# Fitting a nanobody to a PadR regulator

The surface this nanobody covers is mostly helical, with hydrophobic side chains lying beside polar and charged ones. It belongs to a PadR N-terminal domain-containing transcription regulator from the Terrabacteria group.

Target sequence: MDSQLKRGLVEYCVLANLAEGDSYGYEIVKSISKLMPITESTLYPILKRLEQQQKVKTYSKEHNGRLRKYYRITGEGRNSIADFLVSWGEVEKIHQYIKGSVENG

Starting nanobody: EVQLVESGGGVVQPGGSLRLSCAASGFTISTSSMYWYRQAAGIERELIARIYALGSTFYVDSVKGRFTISRDNSENTMYLQMNSLRAEDTGLYYCAKESLLQRLLGLPPIWGQGTLVTVSS

Computed backbone of the complex, before any changes:
Amino acid sequence: MDSQLKRGLVEYCVLANLAEGDSYGYEIVKSISKLMPITESTLYPILKRLEQQQKVKTYSKEHNGRLRKYYRITGEGRNSIADFLVSWGEVEKIHQYIKGSVENG
Amino acid sequence: EVQLVESGGGVVQPGGSLRLSCAASGFTISTSSMYWYRQAAGIERELIARIYALGSTFYVDSVKGRFTISRDNSENTMYLQMNSLRAEDTGLYYCAKESLLQRLLGLPPIWGQGTLVTVSS
């Protein structure tokens, strides 16, 4: 999969993961890696962009005597998930057009 | 060809109202996320409002409660109703569209040409 496309799709996977509950970087990497391999170096720029877009927010919470940065999805982030699902319909229309060309040939 | 054409800008007094239009062609607005941006002189464009394909809306704090984004699917046109206008609302207003594929591929939004709003007494 193209690396630019993969990063774009991972963005929505991150939001979907956070929609199930607040999480932190290492945990997010582990969860998403079950679906597609990612690294922390790929994840953290995505999280920064999501925070800048107000789709996630951060807070610090003490964990084993250390502050850990947690991420929480916002209403804007949930709107982004819903928009992805609706917009995927446009991709499906293109797929159906291509499929029809092959099957008619 | 995706194209966006803004209109409805003009000169108004503080406290006045304007309704901006963004006429779209080459795509259907009812299934698209669309945005309003504004640009004051010497400043970069700033997002002010967006409407998602499912109809939910977002407004920045500086316009919340004063501006309303909406769309008319039969005219394929998005609107921005601007009430209680202030001098700081003066600027060029742009509509923008960003498809899912543009976002996934890192491509820039499609912009209109802008319509000028001047709030002065």

All structures and effects on binding are computed, not measured. Each candidate is made from the working design, the best so far, and compared with it. Residues are numbered sequentially along each chain, and CDR1 to CDR3 are the nanobody's binding loops.

## 1. R50Y and F58L

Problem: What happens when CDR2 takes the swaps R50Y and F58L together?

Solution: Predicted binding is reduced. In the starting nanobody, Arg50 forms a salt bridge with target Glu76, and Phe58 rests against the same residue. The candidate cannot be placed reliably on the target, and this result alone cannot tell us which swap is responsible.

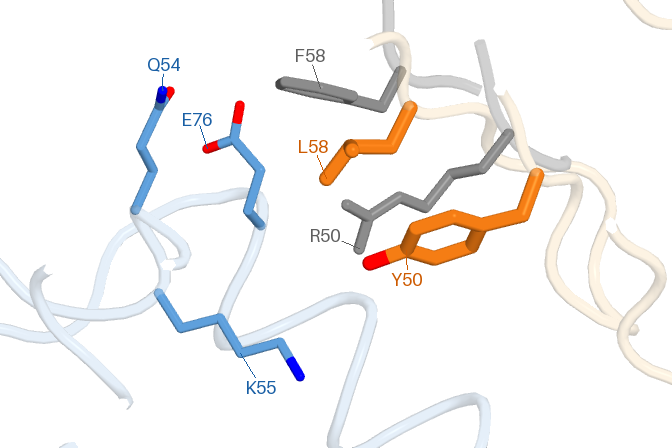
R50Y and F58L with target Gln54, Lys55 and Glu76; close-ups show old side chains in gray, new ones in orange and target residues in blue. Here and below, any dashes link polar atoms that lie close in one sampled model; the text goes by what most predictions agree on, which may be fewer bonds.

## 2. Y52M

Problem: How does Y52M, trading a CDR2 ring for a flexible chain, fare?

Solution: It is predicted to bind worse. Binder Tyr52 hydrogen-bonds to target Glu76 and lies against Glu76, Asn79 and Asp83. Methionine's position is uncertain, but it has neither the hydroxyl nor the flat ring, which plausibly explains the loss.

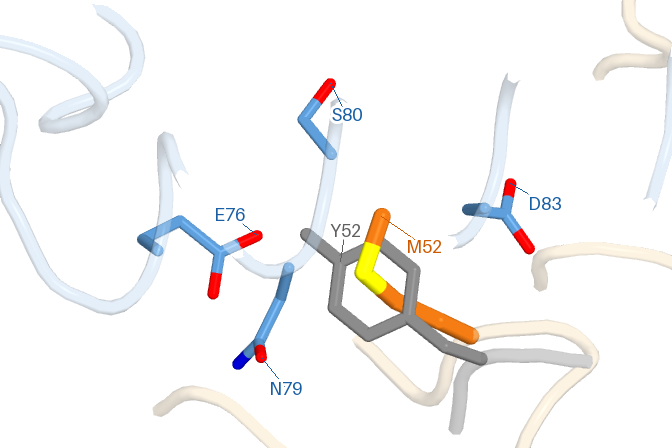
Y52M with target Glu76, Asn79, Ser80 and Asp83.

## 3. L104Y

Problem: What does L104Y do in CDR3?

Solution: It brings a large predicted loss. Binder Leu104 nestles against target Leu5, Gly8, Leu9 and Tyr12. No dependable pose emerges with tyrosine, whose longer, polar-tipped side chain may fit this hydrophobic patch poorly.

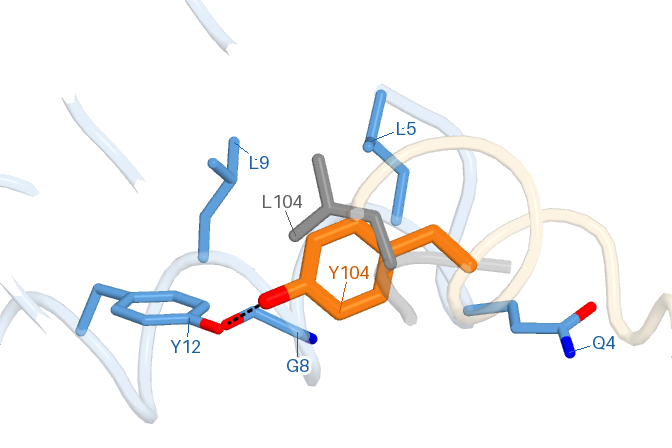
L104Y with target Gln4, Leu5, Gly8, Leu9 and Tyr12.

## 4. R50Y

Problem: What should we expect from R50Y alone?

Solution: Predicted binding is improved, and this becomes the working design. Binder Tyr50 still lies against target Glu76, with a hydrogen bond replacing the salt bridge. Binder Tyr52 shifts its packing from Glu76 to target Ser80, Phe58 reaches target Gln54, and Leu100 loses touch with target Tyr12.

Candidate 1 differs from this one only by F58L, so that swap is costly alongside Tyr50.

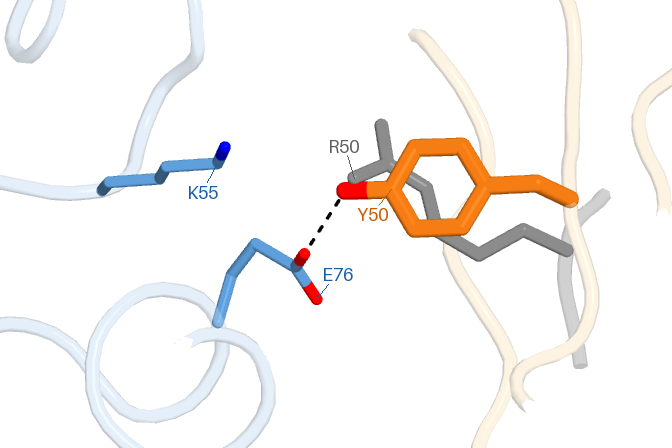
R50Y with target Lys55 and Glu76.

## 5. L54T

Problem: What follows when L54T puts a smaller, polar residue in CDR2?

Solution: Predicted binding is essentially unchanged. Threonine keeps leucine's contact with target Val86 and adds Ala82, while the backbone of binder Ala53 gains a hydrogen bond to target Asp83. The added contacts bring no clear advantage, and Leu54 stays.

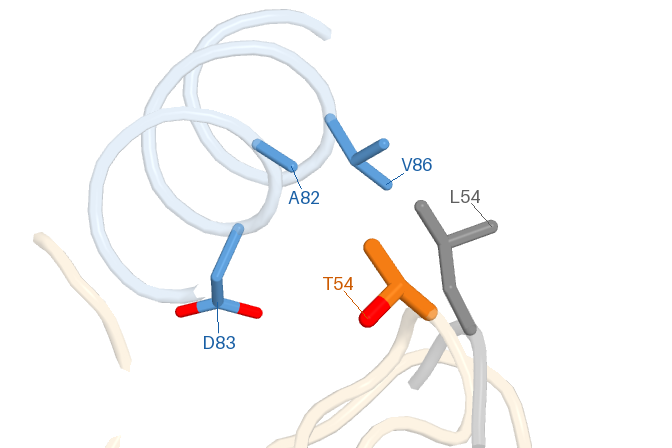
L54T with target Ala82, Asp83 and Val86.

## 6. G106Q

Problem: G106Q adds a side chain in CDR3. With what effect?

Solution: The swap is expected to reduce affinity. Glycine and glutamine both merely graze target Gln4, so the contacts offer no explanation. The loop may depend on glycine's backbone freedom.

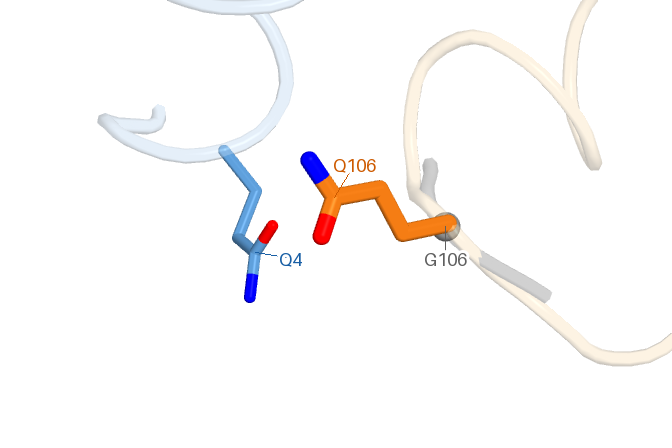
G106Q with target Gln4.

## 7. L100F

Problem: How does CDR3 respond to L100F, one hydrophobic residue for another?

Solution: The candidate is predicted to bind far worse. Binder Leu100 sits against target Phe84, Ser87 and Trp88, and its backbone hydrogen-bonds to Glu90. Phenylalanine leaves the binding arrangement uncertain, perhaps because its rigid ring is too bulky for the space.

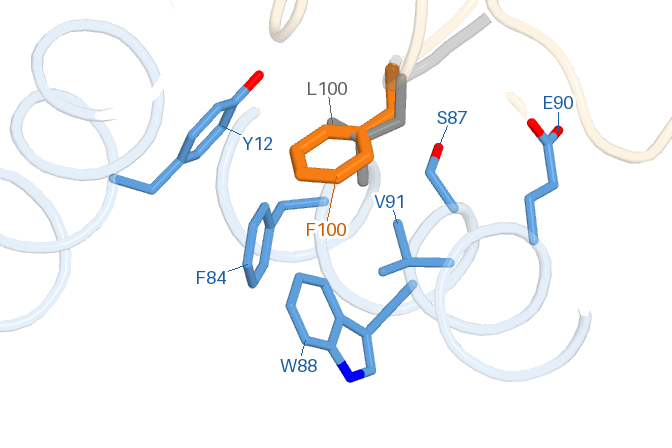
L100F with target Tyr12, Phe84, Ser87, Trp88, Glu90 and Val91.

## 8. Y50R and L54A

Problem: Where does pairing Y50R with L54A in CDR2 lead?

Solution: It leads to a predicted loss. Binder Arg50 regains the salt bridge to target Glu76 but brings its positive charge near target Lys55. Binder Ala54 gives up leucine's contact with target Val86, while Tyr52 settles back against Glu76. Repulsion and lost packing could both contribute, and the pair does not separate them.

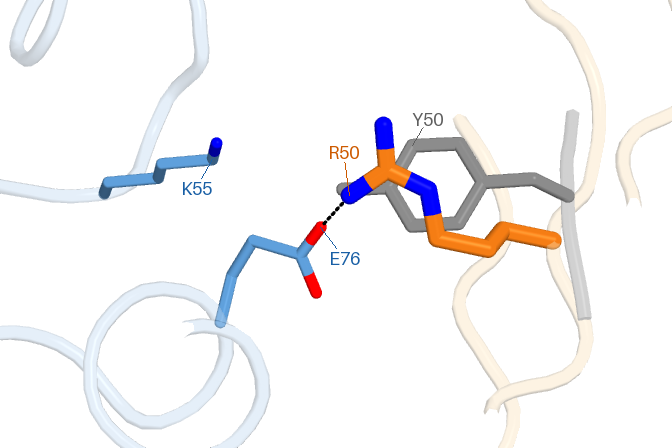
Y50R with target Lys55 and Glu76.

## 9. R103M

Problem: What if R103M makes a charged CDR3 residue neutral?

Solution: Predicted binding is sharply reduced. Binder Arg103 makes a salt bridge with target Asp83 and a hydrogen bond with Tyr12. Methionine cannot replace these, and the candidate has no trustworthy pose, suggesting that arginine's charged tip helps anchor the loop.

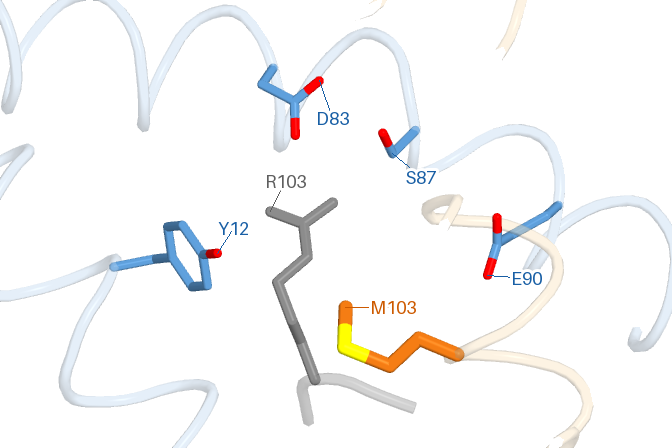
R103M laid onto the earlier design's pose, with target Tyr12, Asp83, Ser87 and Glu90.

## 10. A53V and E98Q

Problem: How do A53V in CDR2 and E98Q in CDR3 fare together?

Solution: The pair is expected to enhance affinity, and both swaps enter the working design. Binder Ala53 only brushes target Asp83, whereas Val53 hydrogen-bonds to it through the backbone and leans on target Val86. Packing also returns between binder Tyr52 and target Glu76, and between binder Leu100 and target Tyr12.

Binder position 98 makes no lasting contact either way, but removing its charge could still matter, so neither swap earns sole credit.

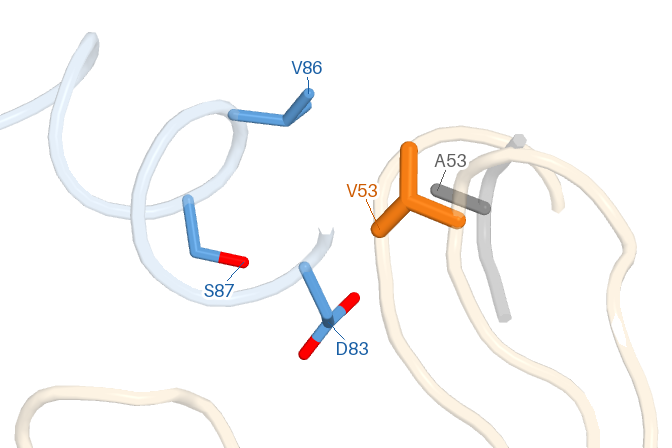
A53V with target Asp83, Val86 and Ser87.

## 11. L54W

Problem: What does L54W, a large aromatic swap in CDR2, bring?

Solution: The result is a predicted loss. Tryptophan meets target Asn79, Ala82 and Asp83 in place of Val86. Meanwhile, binder Val53 loses its hydrogen bond to Asp83 and its contact with Val86, and Tyr52 parts from target Ser80. The big ring seems to make room at its neighbours' expense.

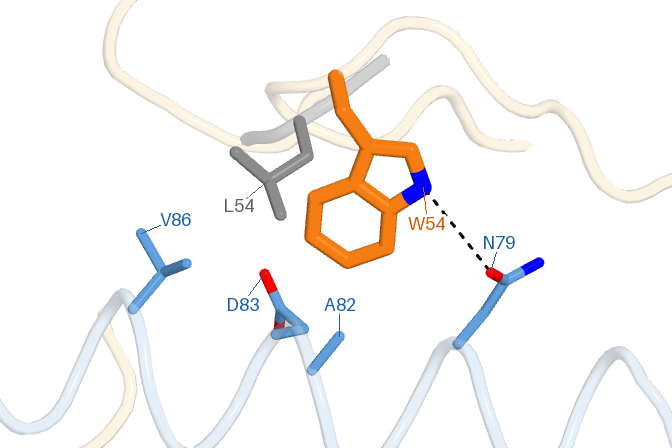
L54W with target Asn79, Ala82, Asp83 and Val86.

## 12. L105H

Problem: What happens when L105H places a polar ring in CDR3?

Solution: Affinity is expected to fall steeply. Binder Leu105 hardly meets target Gln4, so direct contacts do not account for this, and the candidate's placement is unresolved. Leucine might instead support the shape of its own loop.

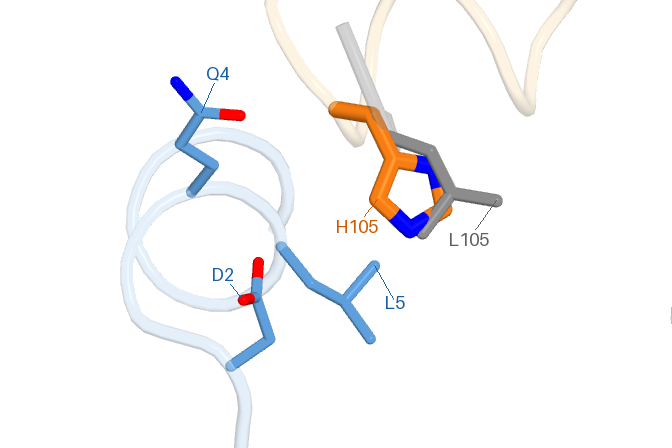
L105H with target Asp2, Gln4 and Leu5.

## 13. L101I

Problem: L101I moves a branch point in a CDR3 side chain. What results?

Solution: Predicted binding stays about the same. Both isomers touch target Val91, a contact that appears to accept either shape. The working design keeps Leu101.

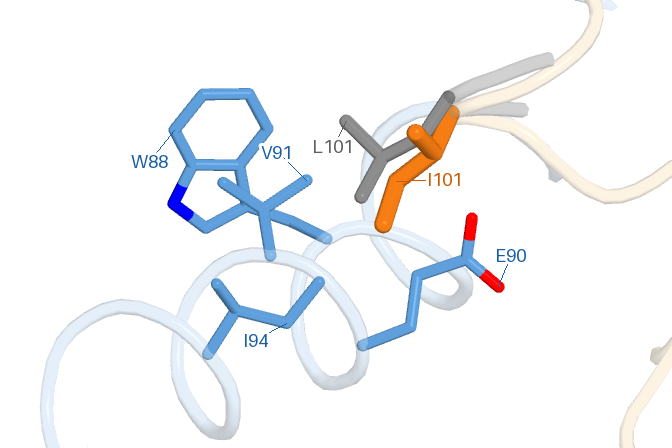
L101I with target Trp88, Glu90, Val91 and Ile94.

## 14. Y50R

Problem: What does Y50R do by itself in the current working design?

Solution: This candidate is predicted to bind worse. Arginine gives up tyrosine's hydrogen bond and packing with target Glu76 and sits near target Lys55, this time without a salt bridge. Binder Val53 loses its hydrogen bond to target Asp83, and binder Ser56 its contact with target Asn79. Read with candidate 4, this suggests that a neutral hydrogen-bonding group suits a spot where opposite charges lie close together.

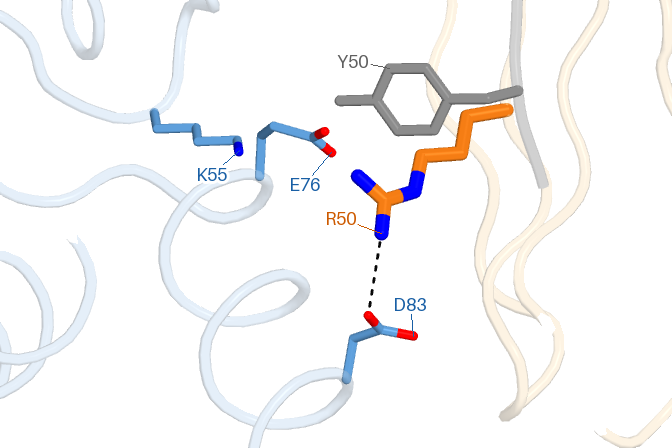
Y50R with target Lys55, Glu76 and Asp83.

## 15. L54T

Problem: How does L54T fare in a nanobody that now carries Val53 and Gln98?

Solution: It gives a predicted gain and joins the working design. Threonine again touches target Ala82 as well as Val86, and binder Leu104 now reaches target Trp88. The same swap is neutral in candidate 5, so its value appears to depend on A53V, E98Q or both.

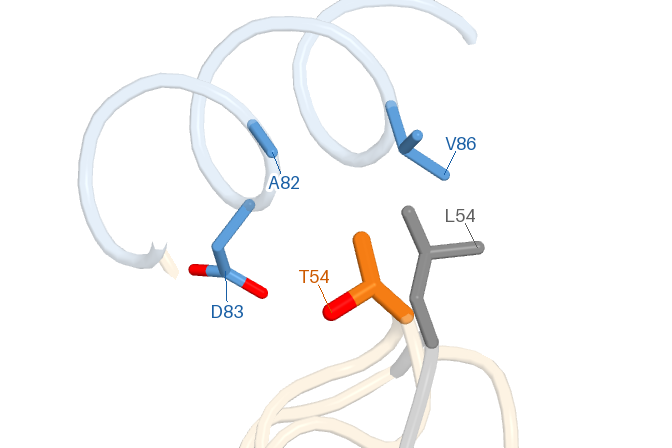
L54T with target Ala82, Asp83 and Val86.

## 16. S33R and L104D

Problem: What comes of adding opposite charges, S33R in CDR1 and L104D in CDR3?

Solution: Predicted binding is greatly reduced, and no reliable pose is found. In the working design, Ser33 hydrogen-bonds to target Asp83, and Leu104 lies against target Leu5, Gly8, Leu9 and Trp88. Burying aspartate in that patch is probably costly, and arginine may crowd serine's place, but the two effects cannot be told apart.

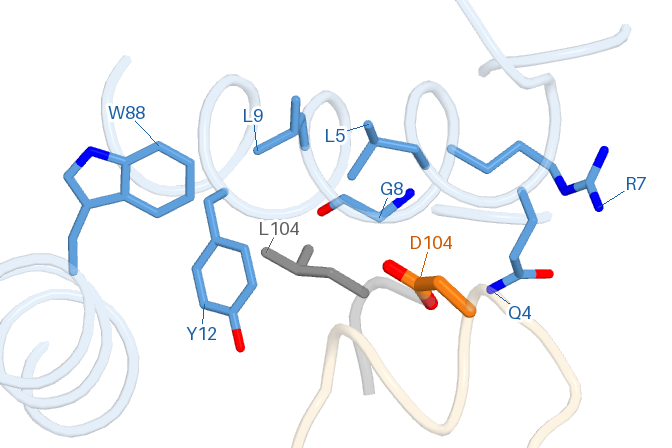
L104D laid onto the earlier design's pose, with target Gln4, Leu5, Arg7, Gly8, Leu9, Tyr12 and Trp88.

## What this target wants

The best design overall is candidate 15. It carries R50Y, A53V, L54T and E98Q, has a confidently modelled interface, and is predicted to bind far better than the starting nanobody.

Final sequence: EVQLVESGGGVVQPGGSLRLSCAASGFTISTSSMYWYRQAAGIERELIAYIYVTGSTFYVDSVKGRFTISRDNSENTMYLQMNSLRAEDTGLYYCAKQSLLQRLLGLPPIWGQGTLVTVSS

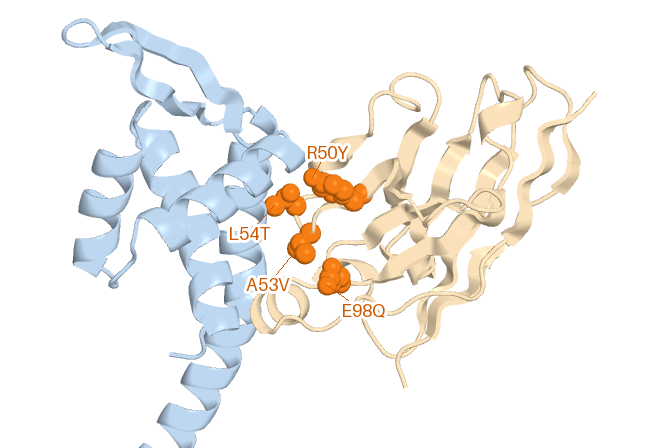
The whole final complex, with the target in pale blue, the binder in pale orange and side chains that differ from the start as orange spheres.

On the hydrophobic part of the site, the predictions favor leucines in CDR3. Binder Leu100 meets target Tyr12, Phe84, Ser87 and Trp88, while binder Leu104 covers target Leu5, Gly8, Leu9 and Trp88. The aromatic replacement tried at each brings a large predicted loss.

On the polar part, they favor suitable partners for the target's acidic residues. Target Asp83 takes a salt bridge from binder Arg103 and hydrogen bonds from Ser33 and the Val53 backbone. Target Glu76 is best served by neutral aromatics, with binder Tyr50 and Tyr52 supplying hydrogen bonds and Phe58 packing alongside. Against target Ala82 and Val86, a compact threonine is favored at binder position 54 once Val53 and Gln98 are present.

The predictions argue against arginine at binder position 50, near target Lys55, and against tryptophan at 54. They also discourage removing the rings at 52 and 58 or the charge at 103, and a charge at 104 is suspect, though tried only in a pair. Finally, they favor keeping binder Leu105 and Gly106, however little these touch the target.